The target is an AIG2 family protein from Methanohalobium.

Target sequence: MYVFVYGTLKSGCVNSNLLNDADFISSASTIDKYTMLDFGIFPGVVEGNTSKIYGEVYDVDFNTLVSIDEFEGVWFCRDEVRLDNNIIAYMYFLVQIPDAFDNKYEIVESGNWQC

Its binding site is made mostly of loops, with hydrophobic side chains such as V14, I41, F42, F71, W75 and F101 alongside the charged E70 and K104. A 70-residue minibinder meets it mainly through helices 3 and 4.

Starting binder: QDEIREAFKTPEGALAEIEKYGPEILERLQRKGIIKDPDRAKEILKEMAKTGSLEQAYHFFAAFAELAQQ

Co-folded model of the target and the binder:
């Protein structure tokens, strides 16, 4: 199962250890455009037209996918996206923004979040 | 790590741990250039533990604690 990660799960980022048992496939970008938000210690991607999203593709087993779902929680929901290398992967979209964070983010115009 | 994992078994335990140890951990990370705003990071971790993912909050806090010790 392919998972596309663009935030703290990326190689060298603070939560990359959740992917320790996964196989790195490649860097990639989304075919479609979205809007990436930066909340300070993590990004989130919502519907929008700002940029492609840049990240990394991993091949994960079912146990790792369950662990990522638990990690991402209720603020995020996964859906399938097509990548520029023609891989279809799961990507986690921000589907809830707590009122405490509303308007307290910056747009990542490049779609490439740096940890 | 075992003490952090135990505290993060409930939102209440996580909030208490973040309030008690978070300021020193996050200020150390600011001095190391790893985070920009320790007060903002603390509030994000607290909200994550309350309304987001307790597992995500645990992973962030444990990783931040480890980085602060290096």
């Amino acid at each position: 199962m392919y998972v596309f990660v663009y935030g703290t799960l990326k190689s060298g980022c603070v939560n990359s250890n959740l992917l320790n048992d996964a196989d790195f496939i490649s860097s990639a970008s989304t075919i479609d455009k979205y809007t990436m938000l930066d909340f300070g210690i993590f990004p989130g991607v919502v519907e929008g037209n700002t940029s492609k999203i840049y990240g990394e593709v991993y091949d994960v087993d079912f146990n790792t996918l369950v662990s990522i779902d638990e990690f991402e929680g209720v603020w995020f929901c996964r859906d399938e996206v097509r990548l520029d290398n023609n891989i279809i992967a799961y990507m986690y979209f921000l589907v809830q923004i707590p009122d405490a964070f509303d308007n307290k983010y910056e747009i990542v115009e490049s779609g490439n979040w740096q940890c | 790590q075992d003490e952090i994992r135990e505290a993060f078994k409930t939102p209440e335990g996580a909030l208490a741990e973040i309030e008690k140890y978070g300021p020193e951990i996050l200020e150390r990370l600011q001095r190391k250039g790893i985070i920009k705003d320790p007060d903002r990071a603390k509030e994000i971790l607290k909200e994550m533990a309350k309304t987001g993912s307790l597992e995500q909050a645990y992973h962030f806090f444990a990783a931040f604690a480890e980085l602060a010790q290096q």

None of these binders has been made or tested, so all structures and binding outcomes are predictions. Each round makes one or more replacements in the parent, the best design so far, and only an improvement is carried forward. Binder residues go by position, while names like W75 always belong to the target.

Round 1 changes R to N at position 40 and I to D at position 44, both in helix 3. The arginine hydrogen-bonds to the K104 backbone, and the isoleucine rests against I41, F42 and F101. With both replacements in place, the binder is predicted to fall far behind the parent. Both new residues make polar contacts with K104, but position 44 loses F42, and a charge among hydrophobic neighbors is probably costly.

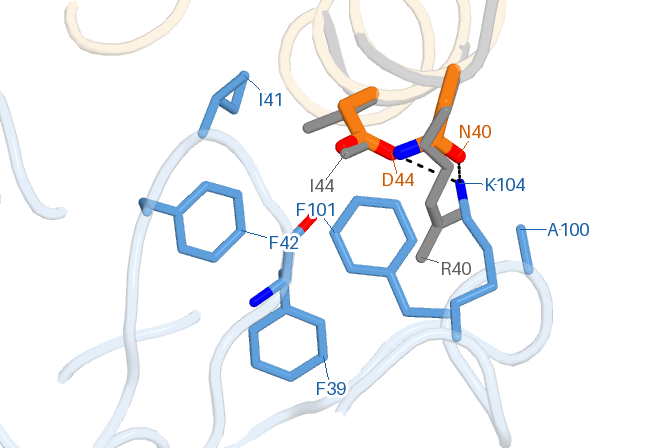
R to N at position 40 and I to D at 44 near I41, F42 and K104, with old side chains gray, new ones orange and target residues blue. The close-ups each come from a single predicted structure, whose polar contacts are dashed; the text follows the consensus of the predictions, so the two can differ.

Round 2 tries T to V at position 51, which hydrogen-bonds to W75, and F to L at position 60, where helix 4 meets T8, V14 and I41. This variant is expected to bind far less avidly than the parent. Valine touches W75 without the hydrogen bonds, and leucine only grazes its neighbors. Either loss could be responsible.

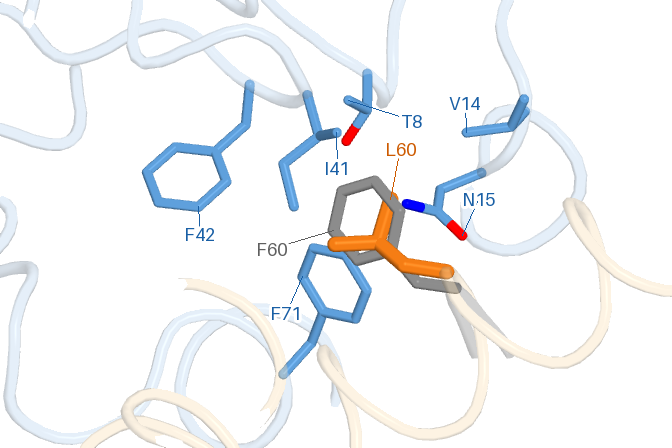
F to L at position 60, with T8, V14 and I41.

Round 3 changes K to V at position 42, a helix 3 site with no lasting target contact. Swapped into the parent, it leaves predicted binding about the same. Valine does not engage the target either, which probably explains the indifference.

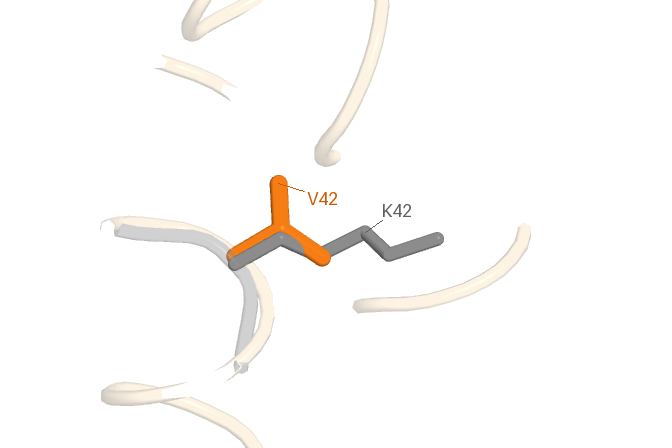
K to V at position 42, with no target residue close enough to draw.

Round 4 changes Q to F at position 56, which lies against F71 from helix 4. On assessment, the modelled binder underperforms the parent. The ring adds F42 and W75, but hydrogen bonds from position 51 to W75 and position 53 to F71 disappear. Its bulk may disturb the neighboring fit.

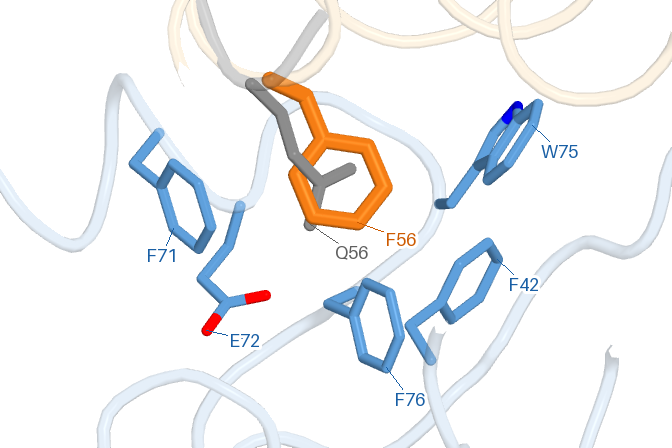
Q to F at position 56, among F42, F71 and W75.

Round 5 pairs A to V at position 41, which brushes I41, with F to V at position 60, which contacts T8, V14 and I41. If we introduce both, we expect much looser binding. No reliable bound arrangement emerges, so blaming the missing ring is only a guess.

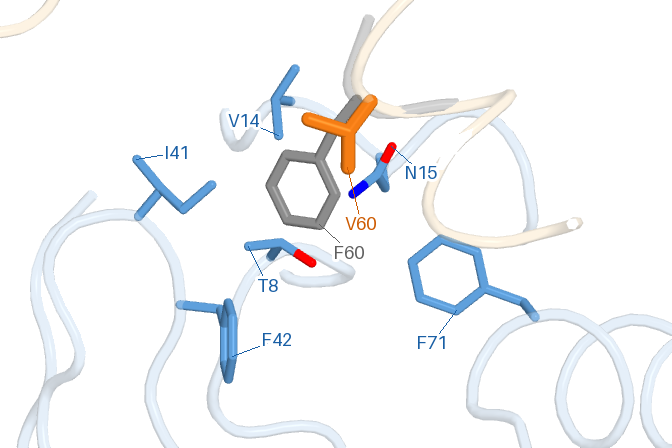
F to V at position 60, near T8, V14 and I41.

Round 6 makes three replacements: L to Y at position 45, M to S at position 48 and E to Y at position 55. The leucine touches I41, the methionine F42 and W75, and the glutamate E70 and F71. With these in place, predicted binding is far below the parent's. The binder's placement is too uncertain for contacts to explain why.

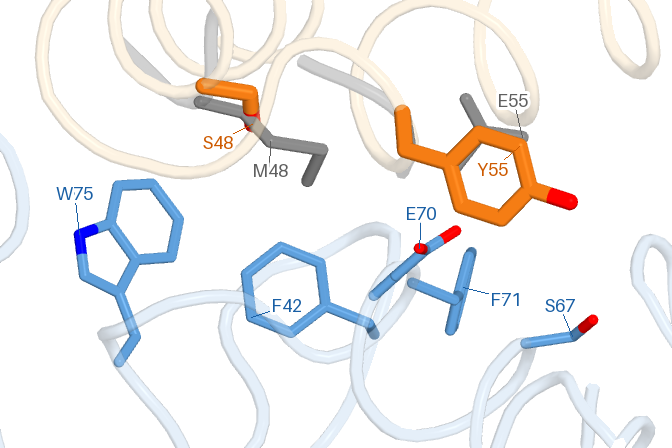
M to S at position 48 and E to Y at 55, with F42, E70, F71 and W75.

Round 7 changes R to F at position 40, where arginine hydrogen-bonds to the K104 backbone. The variant is predicted to bind more avidly than the parent, and takes its place. Phenylalanine lies against F101 and K104, while position 44 picks up F39. The ring plausibly extends the hydrophobic interface.

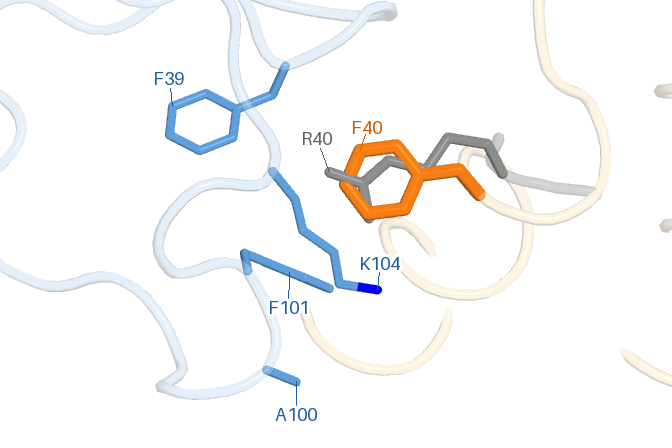
R to F at position 40, beside F39, F101 and K104.

Round 8 changes F to Y at position 40, E to K at position 47 and E to I at position 55. Position 40 contacts F101 and K104, position 47 meets W75, P98 and F101, and position 55 touches F71. Swapped into the parent, the trio impairs predicted binding. Tyrosine bonds to the K104 backbone and isoleucine adds E70, but positions 40 and 47 both leave F101, which may matter more.

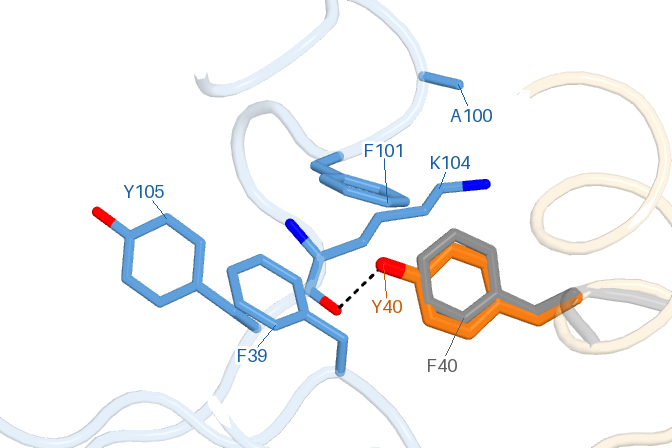
F to Y at position 40, near F101 and K104.

Round 9 changes T to D at position 51, the hydrogen-bonding partner of W75 at the end of helix 3. In the prediction, this binder performs like the parent. Aspartate only skims V74 and W75, suggesting that the threonine's hydrogen bonds are dispensable.

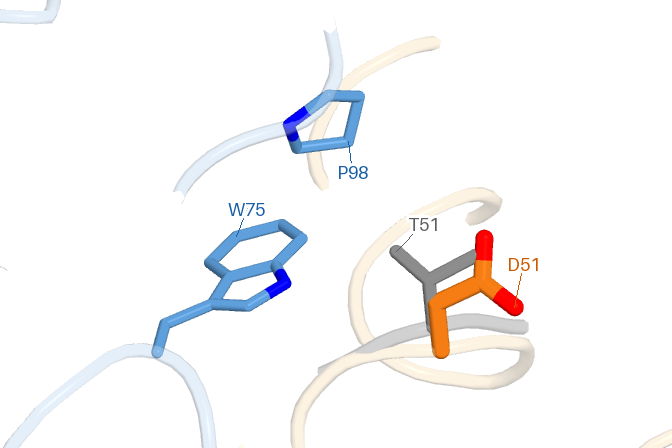
T to D at position 51, with W75 and P98.

Round 10 combines I to V at position 44 with F to Y at position 60. The isoleucine sits among F39, I41, F42 and F101, and the phenylalanine against T8, V14 and I41. If we introduce the pair, we expect far weaker binding. Tyrosine gains a hydrogen bond to T8 and reaches F42 and F71, but valine loses F39 and position 40 loses F101. Poorer packing or the cost of burying a hydroxyl could be at fault.

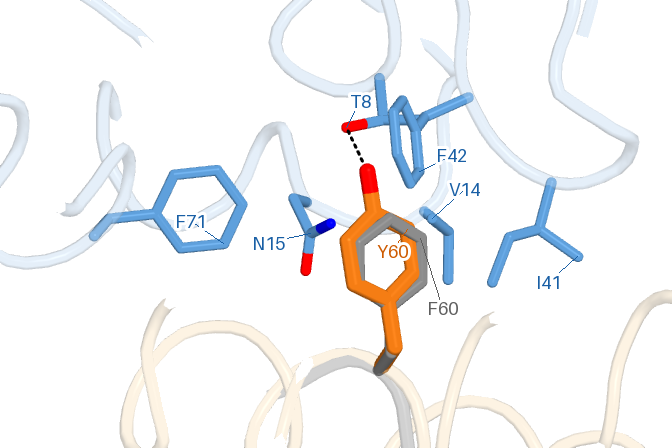
F to Y at position 60, among T8, V14, F42 and F71.

Round 11 changes M to Q at position 48, where helix 3 presses on F42 and W75. With glutamine in place, the binder is predicted to trail the parent badly. The position loses F42, and position 51 loses a hydrogen bond to W75. Since the two side chains are similar in size, polarity is the likely problem.

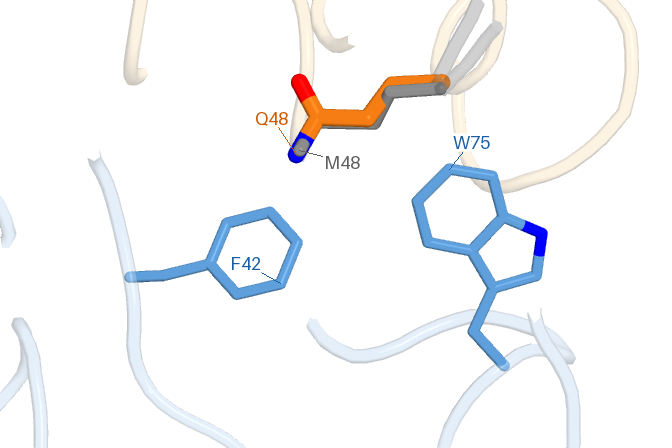
M to Q at position 48, beside F42 and W75.

Round 12 changes E to F at position 55, a helix 4 neighbor of F71. This variant is predicted to bind less avidly than the parent. The ring touches both E70 and F71, so the contacts offer no clear explanation.

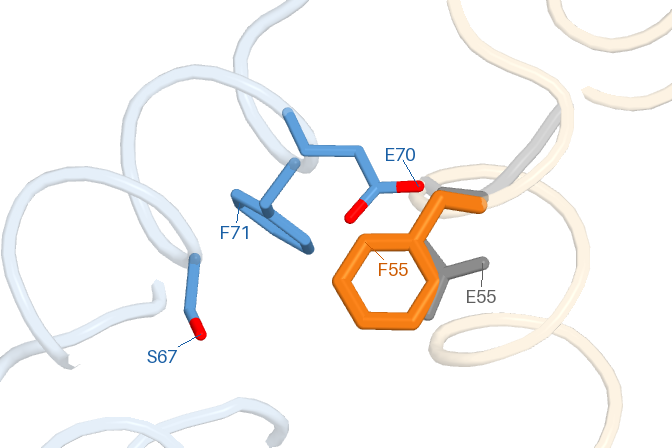
E to F at position 55, with E70 and F71.

Round 13 tries T to D at position 51, E to M at position 55 and Q to A at position 69. The threonine bonds to W75, the glutamate touches F71, and the glutamine has no regular partner. Swapped into the parent, they leave predicted binding essentially unchanged. Methionine meets E70 and F71, aspartate brushes V74 and W75, and position 52 gains a backbone hydrogen bond to V74, apparently for no net benefit.

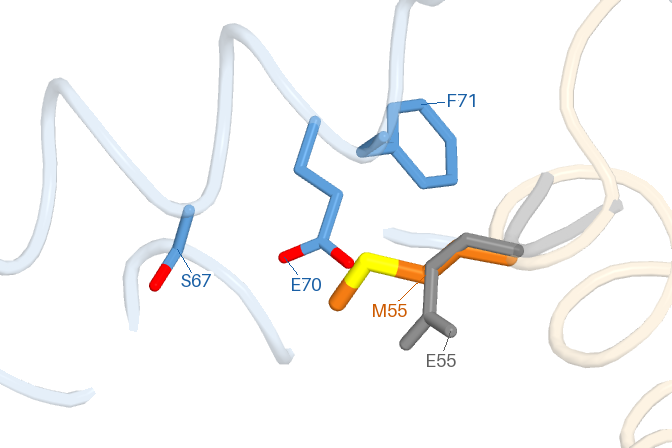
E to M at position 55, near E70 and F71.

Round 14 changes G to F at position 52, in the loop between helices 3 and 4, lightly touching V74 and W75. Once modelled, the binder greatly underperforms the parent. The ring settles on W75, but the flanking positions lose hydrogen bonds to W75 and E70. The turn may need backbone angles that glycine adopts most easily.

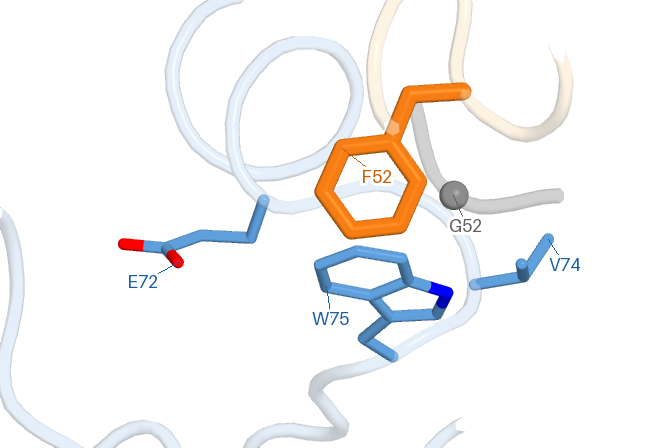
G to F at position 52, beside V74 and W75.

Round 15 changes K to Q at position 46, T to D at position 51 and S to N at position 53. The lysine has no stable target contact, the threonine bonds to W75, and the loop serine bonds to the E70 and F71 backbones. If we introduce all three, we expect tighter binding, so they join the parent. Asparagine meets G73 and bonds to the V74 backbone, aspartate bonds to W75, and glutamine stays uninvolved. Since aspartate alone was neutral, the new loop contacts are a plausible cause, though asparagine is not tested separately.

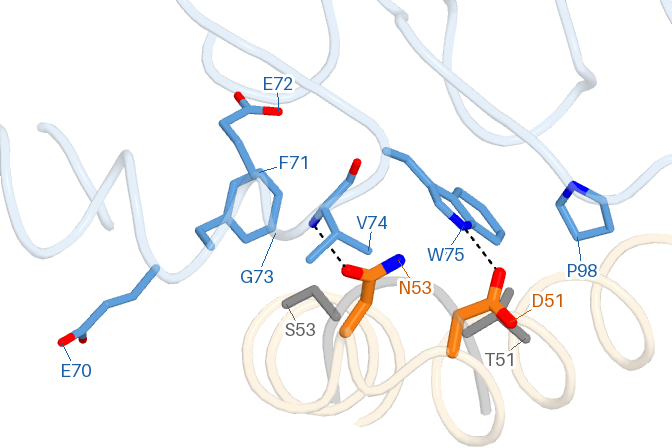
T to D at position 51 and S to N at 53, with G73, V74 and W75.

Round 16 changes I to Y at position 44, which contacts I41, F42 and F101, and M to L at position 48, which contacts F42 and W75. With both in place, predicted binding drops far below the parent's. Tyrosine adds W75, but leucine misses F42 and position 60 loses I41, F42 and F71. The altered shapes may keep the helices from seating properly.

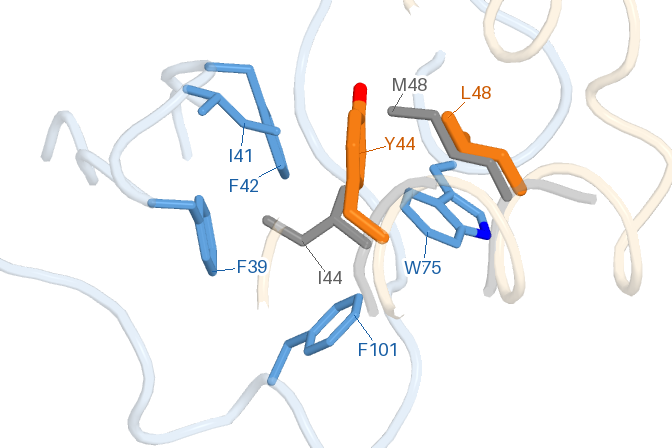
I to Y at position 44 and M to L at 48, among I41, F42, W75 and F101.

Round 17 changes F to Q at position 40, N to G at position 53 and E to Q at position 55. The phenylalanine contacts F101 and K104, the asparagine G73 and V74, and the glutamate E70. The variant is expected to bind much less avidly than the parent. Both glutamines make only glancing contact and glycine holds nothing, so several losses probably add up.

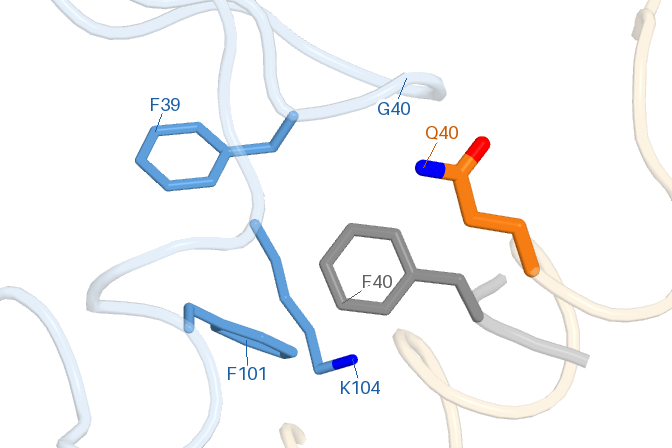
F to Q at position 40, near F39, F101 and K104.

Round 18 pairs K to V at position 42, away from the interface, with E to R at position 43, where helix 3 touches F101. Swapped into the parent, the pair boosts predicted binding and is kept. Arginine bonds to the A100 backbone and forms a salt bridge with D102, while the binder's aspartate at position 37 pairs with K104. Arginine is the likelier cause, as valine still has no partner and was neutral alone.

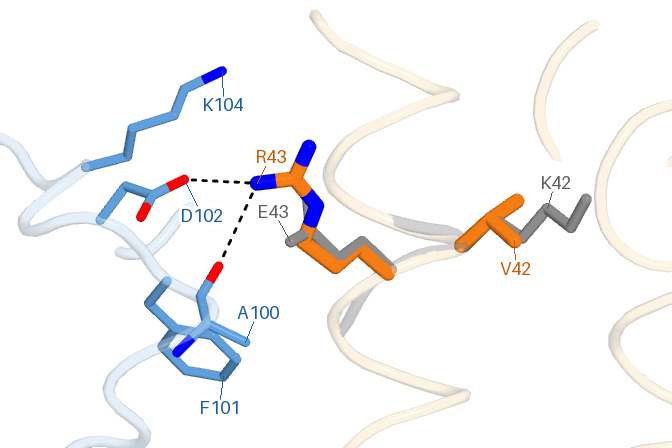
K to V at position 42 and E to R at 43, with A100, D102 and K104.

Round 19 changes E to K at position 55, H to F at position 59 and F to I at position 60. The glutamate touches E70, the histidine L18 and F71, and the phenylalanine T8, V14, I41, F42 and F71. If we introduce these, we expect much looser binding. Lysine forms a salt bridge with E70 and position 59 keeps its partners, but isoleucine hardly reaches the target and the K104 salt bridge goes. Losing the ring at position 60 is the leading suspect.

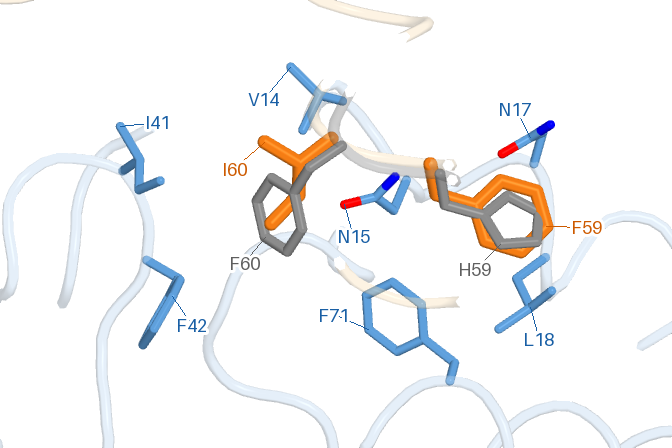
H to F at position 59 and F to I at 60, near L18, I41, F42 and F71.

The best design is the one from round 18, predicted to bind far better than the start. It carries R to F at position 40, K to V at 42, E to R at 43, K to Q at 46, T to D at 51 and S to N at 53.

Final binder: QDEIREAFKTPEGALAEIEKYGPEILERLQRKGIIKDPDFAVRILQEMAKDGNLEQAYHFFAAFAELAQQ

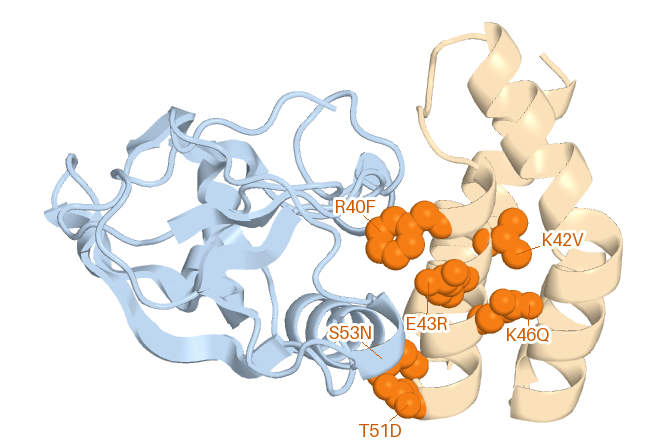
The final complex, with the target pale blue, the binder pale orange and side chains that differ from the start as orange spheres.

For this target, the predictions favor a closely fitted hydrophobic center: phenylalanine at position 40 against F101, isoleucine at 44 against I41 and F42, methionine at 48 against F42 and W75, and phenylalanine at 60 against T8, V14 and I41. Single replacements support the choices at 40 and 48. Every variant altering 44 or 60 fares far worse, though always with other replacements present.

Around that center, the predictions favor arginine at position 43 near D102, aspartate at 37 near K104, and a turn with glycine at 52 and asparagine at 53. Position 51 accepts threonine or aspartate. The predictions disfavor polar residues in the hydrophobic center and phenylalanine at 52, 55 or 56, where a larger side chain touches more of the target yet weakens predicted binding.